The site on this DUF1462 family protein posed a mixed chemical problem. A binder had to satisfy the backbone of an exposed strand, cover the aromatic and aliphatic side chains around it, and accommodate charged and polar groups on the neighbouring helices.

Target sequence: MTDERVLVEVFNGTQVPSGCDCTSCPSASGCGPATSQQEMANKLTEDLREAFGSQVEVRYIDVDKEGLDNYPVMSQVLQRGYPYPITVINGEPRYAGGIMVAEVKQSITQILGKQE

Starting nanobody: QVQLQESGGGLVQAGGSLRLTCALSERTINSYNLGWFRQPPGKEREFVASLDSYSGITHYTDSVKGRFTISRDNAENTLYLQMNSLKTEDTAVYYCAADRIVSAPGYGLYDYWGQGTQVTVSS

Modelled complex:
Amino acid sequence: MTDERVLVEVFNGTQVPSGCDCTSCPSASGCGPATSQQEMANKLTEDLREAFGSQVEVRYIDVDKEGLDNYPVMSQVLQRGYPYPITVINGEPRYAGGIMVAEVKQSITQILGKQE
Amino acid sequence: QVQLQESGGGLVQAGGSLRLTCALSERTINSYNLGWFRQPPGKEREFVASLDSYSGITHYTDSVKGRFTISRDNAENTLYLQMNSLKTEDTAVYYCAADRIVSAPGYGLYDYWGQGTQVTVSS
Repeated sequence: MTDERVLVEVFNGTQVPSGCDCTSCPSASGCGPATSQQEMANKLTEDLREAFGSQVEVRYIDVDKEGLDNYPVMSQVLQRGYPYPITVINGEPRYAGGIMVAEVKQSITQILGKQE
Repeated sequence: QVQLQESGGGLVQAGGSLRLTCALSERTINSYNLGWFRQPPGKEREFVASLDSYSGITHYTDSVKGRFTISRDNAENTLYLQMNSLKTEDTAVYYCAADRIVSAPGYGLYDYWGQGTQVTVSS
């Protein structure tokens, strides 16, 4: 193992693949304003750093600013109908439709635990 | 791709108990968000319970809280639904389902489904 830190990435925005918008895609819960989700992502960051210190790194990705071109896995997730925000842990999409702090913390605990 | 097979359904009197079993074809039950759904006669399929294998956290629809328990056995690669205090309204075809992404309540997207097992609760 060359890197033991857990990377948590929260993807949020309104951009979805193939013509879907907030009014025509009922599974797209990320169609609302992104500012309240940014505040939730900041809270997640604080909680994870408090619980795990430097063992976790948290990034927030605003898809409306960055687009989906550099994130083909995220495009595939969105095409299946999973709603924003989407939480990716160590490169694997794990949670969708909300910032699920308790679930993320427990997942990180299991990753950092000594089960092999 | 993972395959799912339900068993344990049948006819039971109201107030009784039944345990449903879902066998997974892969020994990676810990890599899935697992769920039970049901389709009552003449109605659409509805969410019953879920177990997030990454966190261990469970969720239940309100009408089954306190009566149904979702659980798993990692060694047997098996998902369970313990159903107690059964009501005639619980009559349905029950499906187990799996997905690698845990959706917030109300957004139950699942890519993998079993074929279902009939549960009939008589009065």

All structures and changes in binding described here came from computation, and none from measurement. Residues are numbered sequentially along each chain, not by an antibody scheme.

In the starting model, the binder's CDR3 paired with the target strand at R94 and A96 and covered target V77, Y82, P93 and Y95. Its CDR2 lay against target Y95 and the helix carrying E103 and Q106.

## Design 1: D99->L/I101->Y

With D99->L/I101->Y in CDR3, the binder was predicted to fall far short of the starting sequence. Binder D99 had hydrogen-bonded to target Y82, while binder I101 sat among target V77, Y82, P93 and Y95. The variant could not be placed reliably. Leucine cannot make that side-chain bond and tyrosine may have crowded the patch, but the two effects could not be separated.

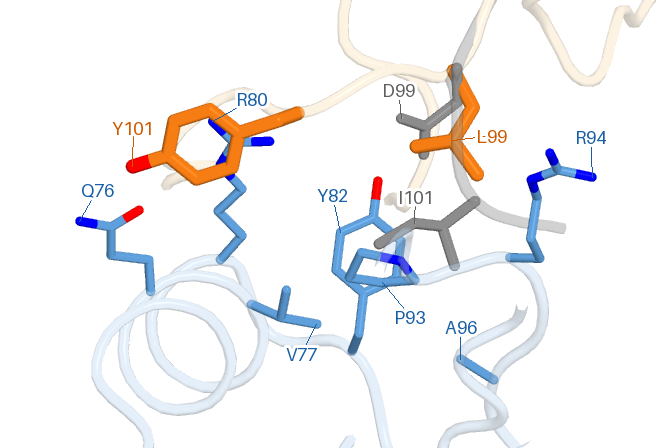
D99->L/I101->Y laid onto the earlier pose near target V77, Y82 and P93, with old side chains gray, new ones orange and target residues blue. Only one of the repeated predictions is pictured each time, with dashes for its possible hydrogen bonds; a bond that most other predictions lack is treated as absent in the text.

## Design 2: V102->I/S103->D

V102->I/S103->D was worth a look, because it severely impaired predicted binding. Binder V102 had paired its backbone with target R94 and A96, while binder S103 only grazed target Y82, A96 and M100. No dependable pose emerged. Either extra bulk at the strand pairing or a charge beside that largely nonpolar surface could have been responsible.

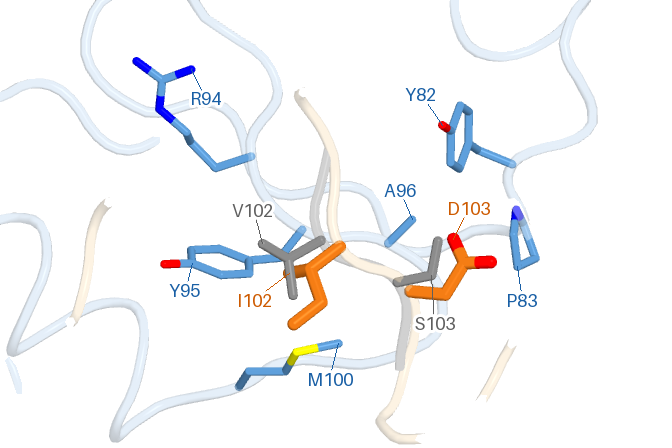
V102->I/S103->D with target Y82, R94, Y95, A96 and M100.

## Design 3: V102->L

Were the binder to take on V102->L alone, the modelling indicated, the result would be weaker binding. Leucine kept the backbone bonds to target R94 and A96 and, like valine, rested on target Y95 and M100. The contacts therefore did not explain the loss, although valine's smaller size and preference for strands may have mattered.

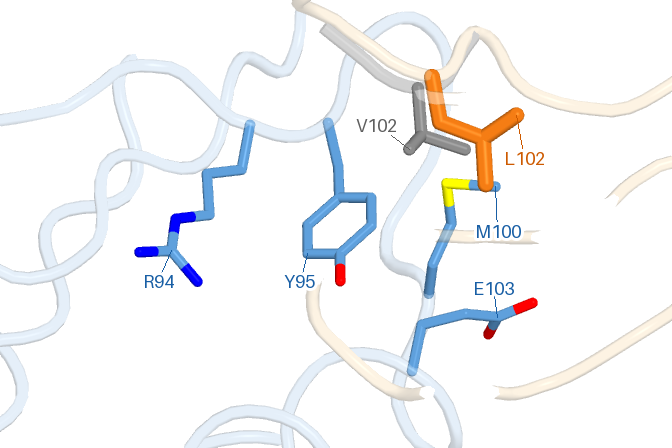
V102->L beside target R94, Y95 and M100.

## Design 4: D52->N/I57->Y

The CDR2 swaps D52->N/I57->Y were predicted to leave the nanobody better able to bind, and this became the running best. Binder D52 had hydrogen-bonded to target Y95; asparagine bonded to both Y95 and target E103. Binder Y57 covered target A102, E103 and Q106 as isoleucine had, and binder S55 gained a bond to target E103. Replacing a carboxylate near a glutamate with a neutral donor plausibly relieved repulsion, and tyrosine offered the helix a broader face. Neither swap was tested alone, so the credit belonged to the pair.

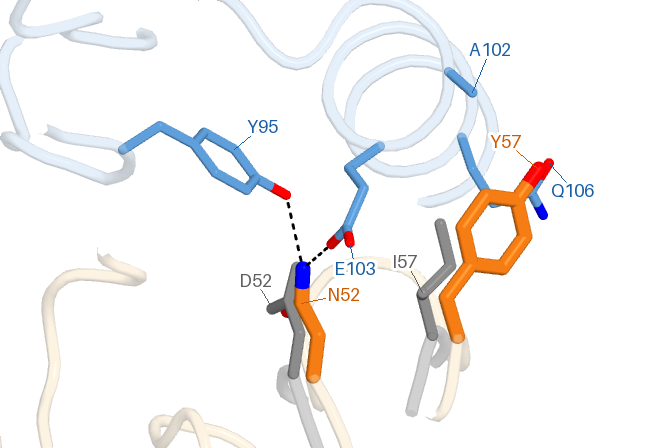
D52->N/I57->Y against target Y95, A102, E103 and Q106.

## Design 5: I101->P

The short version for I101->P: much worse predicted binding. In the running best, this isoleucine touched target V77, Y82, P93, R94 and Y95. With proline, the model found no convincing arrangement. The ring probably covered less of that patch and constrained the loop just before its strand pairing.

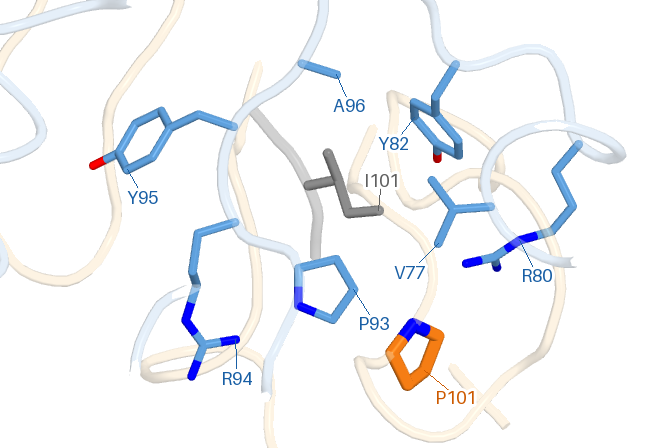
I101->P laid onto the earlier pose among target V77, Y82, P93 and Y95.

## Design 6: G56->S

The G56->S variant's computed affinity was roughly maintained, and the swap was not carried forward. The CDR2 glycine had only brushed target Q110. Serine hydrogen-bonded to it, but the bond from binder S55 to target E103 disappeared, so one polar contact may simply have replaced another.

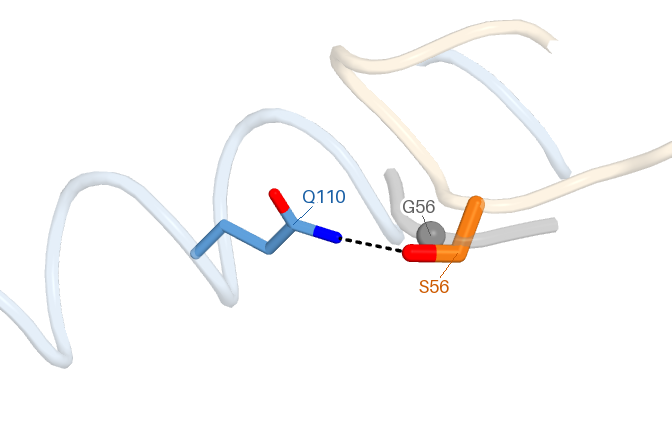
G56->S next to target Q110.

## Design 7: S55->R/I101->V

With S55->R/I101->V in place, the binder was expected to underperform the running best by a wide margin. Binder S55 had bonded to target E103 and, through its backbone, to target Q110, while binder I101 covered the patch around target V77 and Y82. The new pose was uncertain. Arginine may have been too long to fit against the helix, or valine too short for the patch, or both.

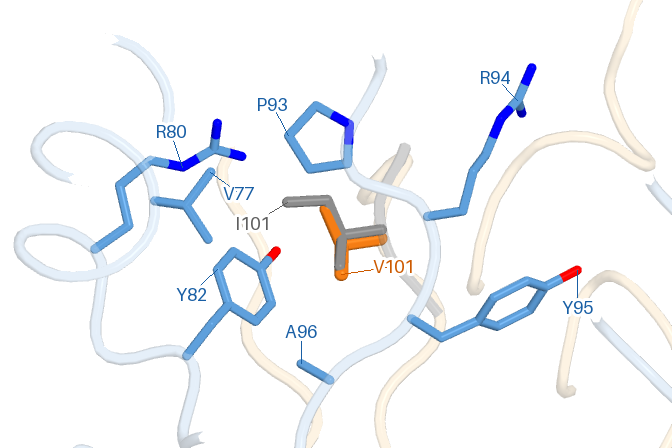
The I101->V swap among target V77, Y82, P93 and Y95.

## Design 8: S55->T

S55->T deserved a look, because it impaired modelled binding. Threonine lay against target E103 and Q106 but lacked serine's hydrogen bonds to target E103 and Q110. Binder N52 also lost its bond to target E103, and binder D99 its packing against target Y82. The added methyl group seemed to disturb a closely fitted polar network.

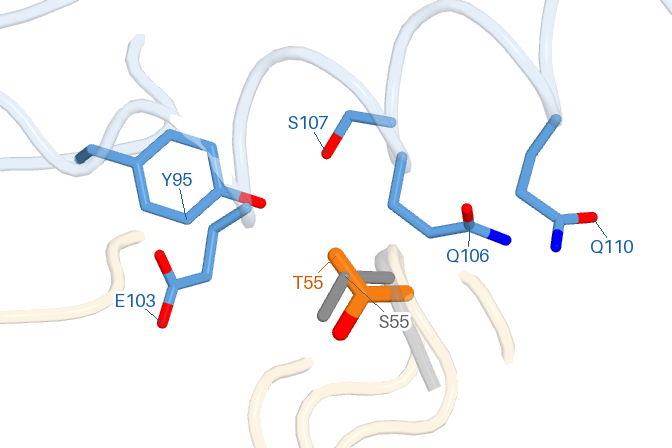
S55->T beside target E103, Q106 and Q110.

## Design 9: A104->N/L109->K

Had the binder taken on A104->N/L109->K, the predicted result would have been a large loss of binding. Binder A104 had made a backbone bond to target A96 and touched target G97, and binder L109 had leaned on target Y82 in the starting model. No trustworthy complex was obtained. Both swaps put polar groups where nonpolar ones had packed, and either could have been costly.

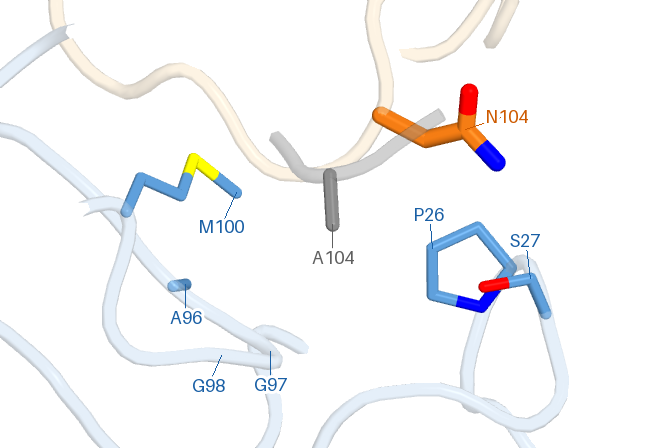
The A104->N swap near target S27, A96, G97 and M100.

## Design 10: N52->S

N52->S was predicted to leave the binder less able to hold the target. Asparagine had bridged target Y95 and E103 with hydrogen bonds, whereas serine made neither and scarcely reached E103. Binder Y54 picked up contact with target Y95, evidently without compensating. Being neutral and polar seemed insufficient here without the reach of the amide.

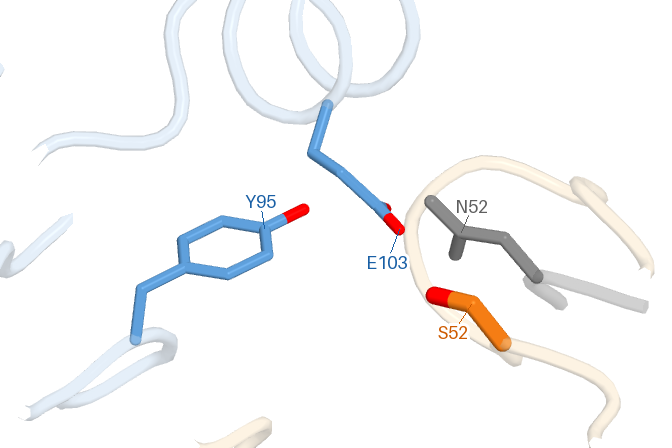
N52->S with target Y95 and E103.

## Design 11: A104->P

In short, A104->P gave better predicted binding, and it joined the running best. Proline kept alanine's contact with target G97 and added one with target M100. The backbone bond to target A96 went, consistent with proline having no amide hydrogen. So did the bond from binder S55 to target E103 and the packing of binder Y107 against target P83 and G97. The new nonpolar contact, perhaps with a stiffer CDR3 that had less freedom to lose on binding, apparently outweighed those losses.

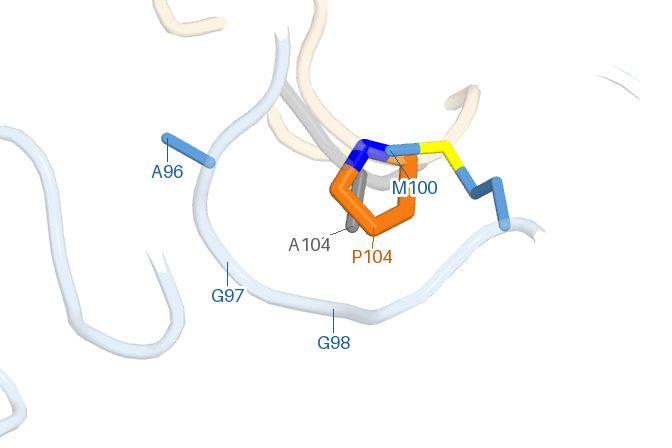
A104->P beside target A96, G97 and M100.

## Design 12: N52->R

The N52->R variant's computed affinity decreased sharply. Asparagine had still linked target Y95 and E103, and with arginine the binder had no well-defined placement. A positive charge might seem a natural partner for that glutamate, but the long side chain probably could not fit where the amide had.

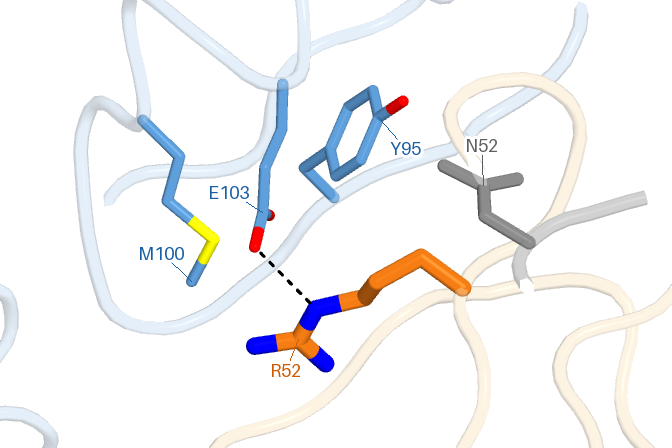
N52->R near target Y95, M100 and E103.

## Design 13: P104->L

With P104->L in place, the binder was predicted to trail far behind the running best. Proline had nestled against target G97 and M100, while the leucine variant could not be positioned with confidence. Hydrophobicity alone was seemingly not enough, since leucine is bulkier than proline or alanine and lacks the ring's restraint on the backbone.

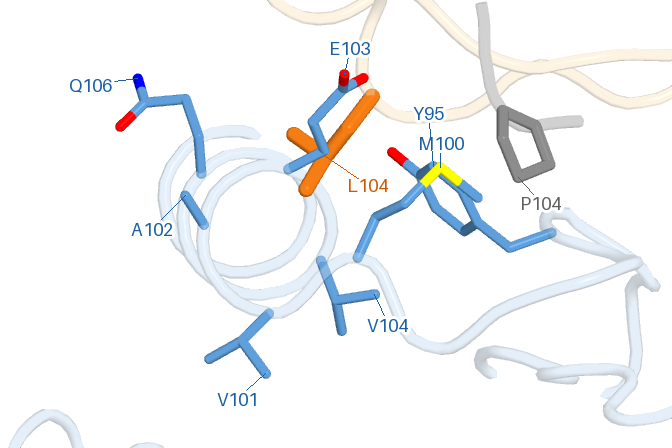
P104->L laid onto the earlier pose, with target Y95, M100 and E103.

## Design 14: H59->N/I101->Y

H59->N/I101->Y merited attention, because it greatly weakened predicted binding. Binder H59 in CDR2 had hydrogen-bonded to target E103, and binder I101 had contacted target V77, Y82 and the strand from P93 to A96. No reliable pose remained. Both designs containing this tyrosine fared badly, which suggested crowding, but each carried a second swap, and here asparagine may have fallen short of target E103.

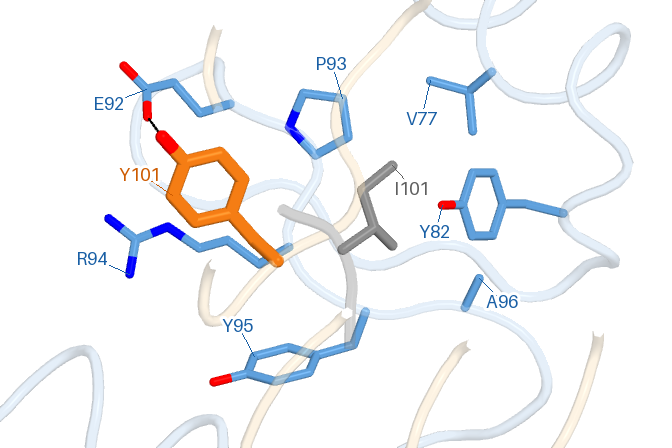
The I101->Y swap among target V77, Y82, P93 and Y95.

## Design 15: G56->I

Had the binder adopted G56->I, the expected result would have been a steep loss of binding. Glycine made only glancing contact with target Q110, and the variant's placement was unresolved, so contacts explained little. Since serine had been tolerated, the CDR2 turn may have been unable to accept a larger, branched, nonpolar residue.

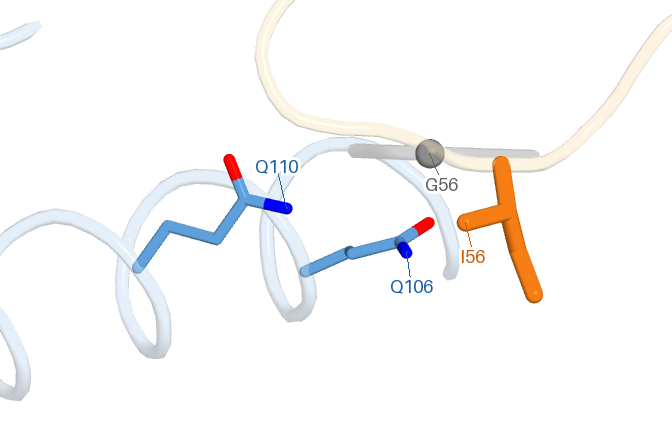
G56->I near target Q106 and Q110.

## Design 16: R100->Y

R100->Y in CDR3 was predicted to leave the nanobody less able to bind. Arginine and tyrosine both merely skimmed target P93 and R94, and binder S55 even regained its bond to target E103. The contacts did not account for the decline; an effect on loop shape or overall charge was possible.

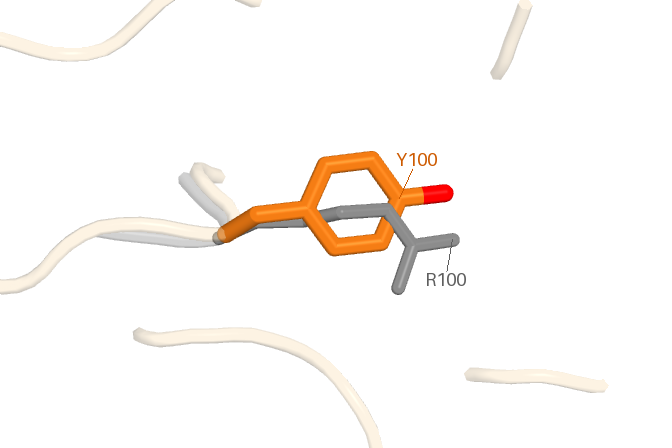
R100->Y, with no target residue close enough to be drawn.

## The final design and the target's preferences

The best overall was design 11, which carried D52->N/I57->Y/A104->P. It had a confidently modelled interface and was predicted to bind far better than the starting nanobody.

Final sequence: QVQLQESGGGLVQAGGSLRLTCALSERTINSYNLGWFRQPPGKEREFVASLNSYSGYTHYTDSVKGRFTISRDNAENTLYLQMNSLKTEDTAVYYCAADRIVSPPGYGLYDYWGQGTQVTVSS

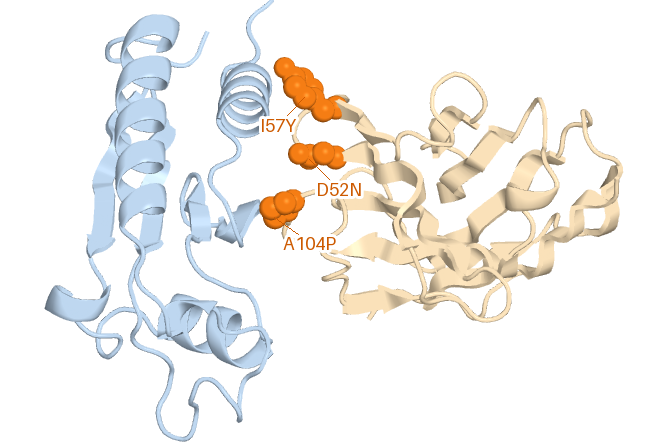
The whole final complex, with the target pale blue, the binder pale orange and the side chains from D52->N/I57->Y/A104->P as orange spheres.

Along the target strand, the predictions favored compact nonpolar residues in CDR3. Binder I101 covered target V77, Y82, P93 and Y95, binder V102 paired with the backbone of target R94 and A96, and binder P104 met target G97 and M100. Around that core, binder D99 and D111 hydrogen-bonded to target Y82, D111 formed a salt bridge with target R80, and binder L109 rested on target P83, though none of these three was varied alone.

Along the helix, the predictions favored modestly sized hydrogen-bonding groups around target E103. Asparagine at binder position 52 outdid serine and arginine, and serine at 55 outdid threonine. Binder H59 supplied another bond, while binder Y57, introduced together with N52, covered the helix surface.

The changes to avoid, by these predictions, were extra bulk at binder positions 52, 55, 102 and 104, a large branched residue at 56, proline at 101 and tyrosine at 100. Fit and loop shape appeared to matter more than simply adding hydrogen bonds.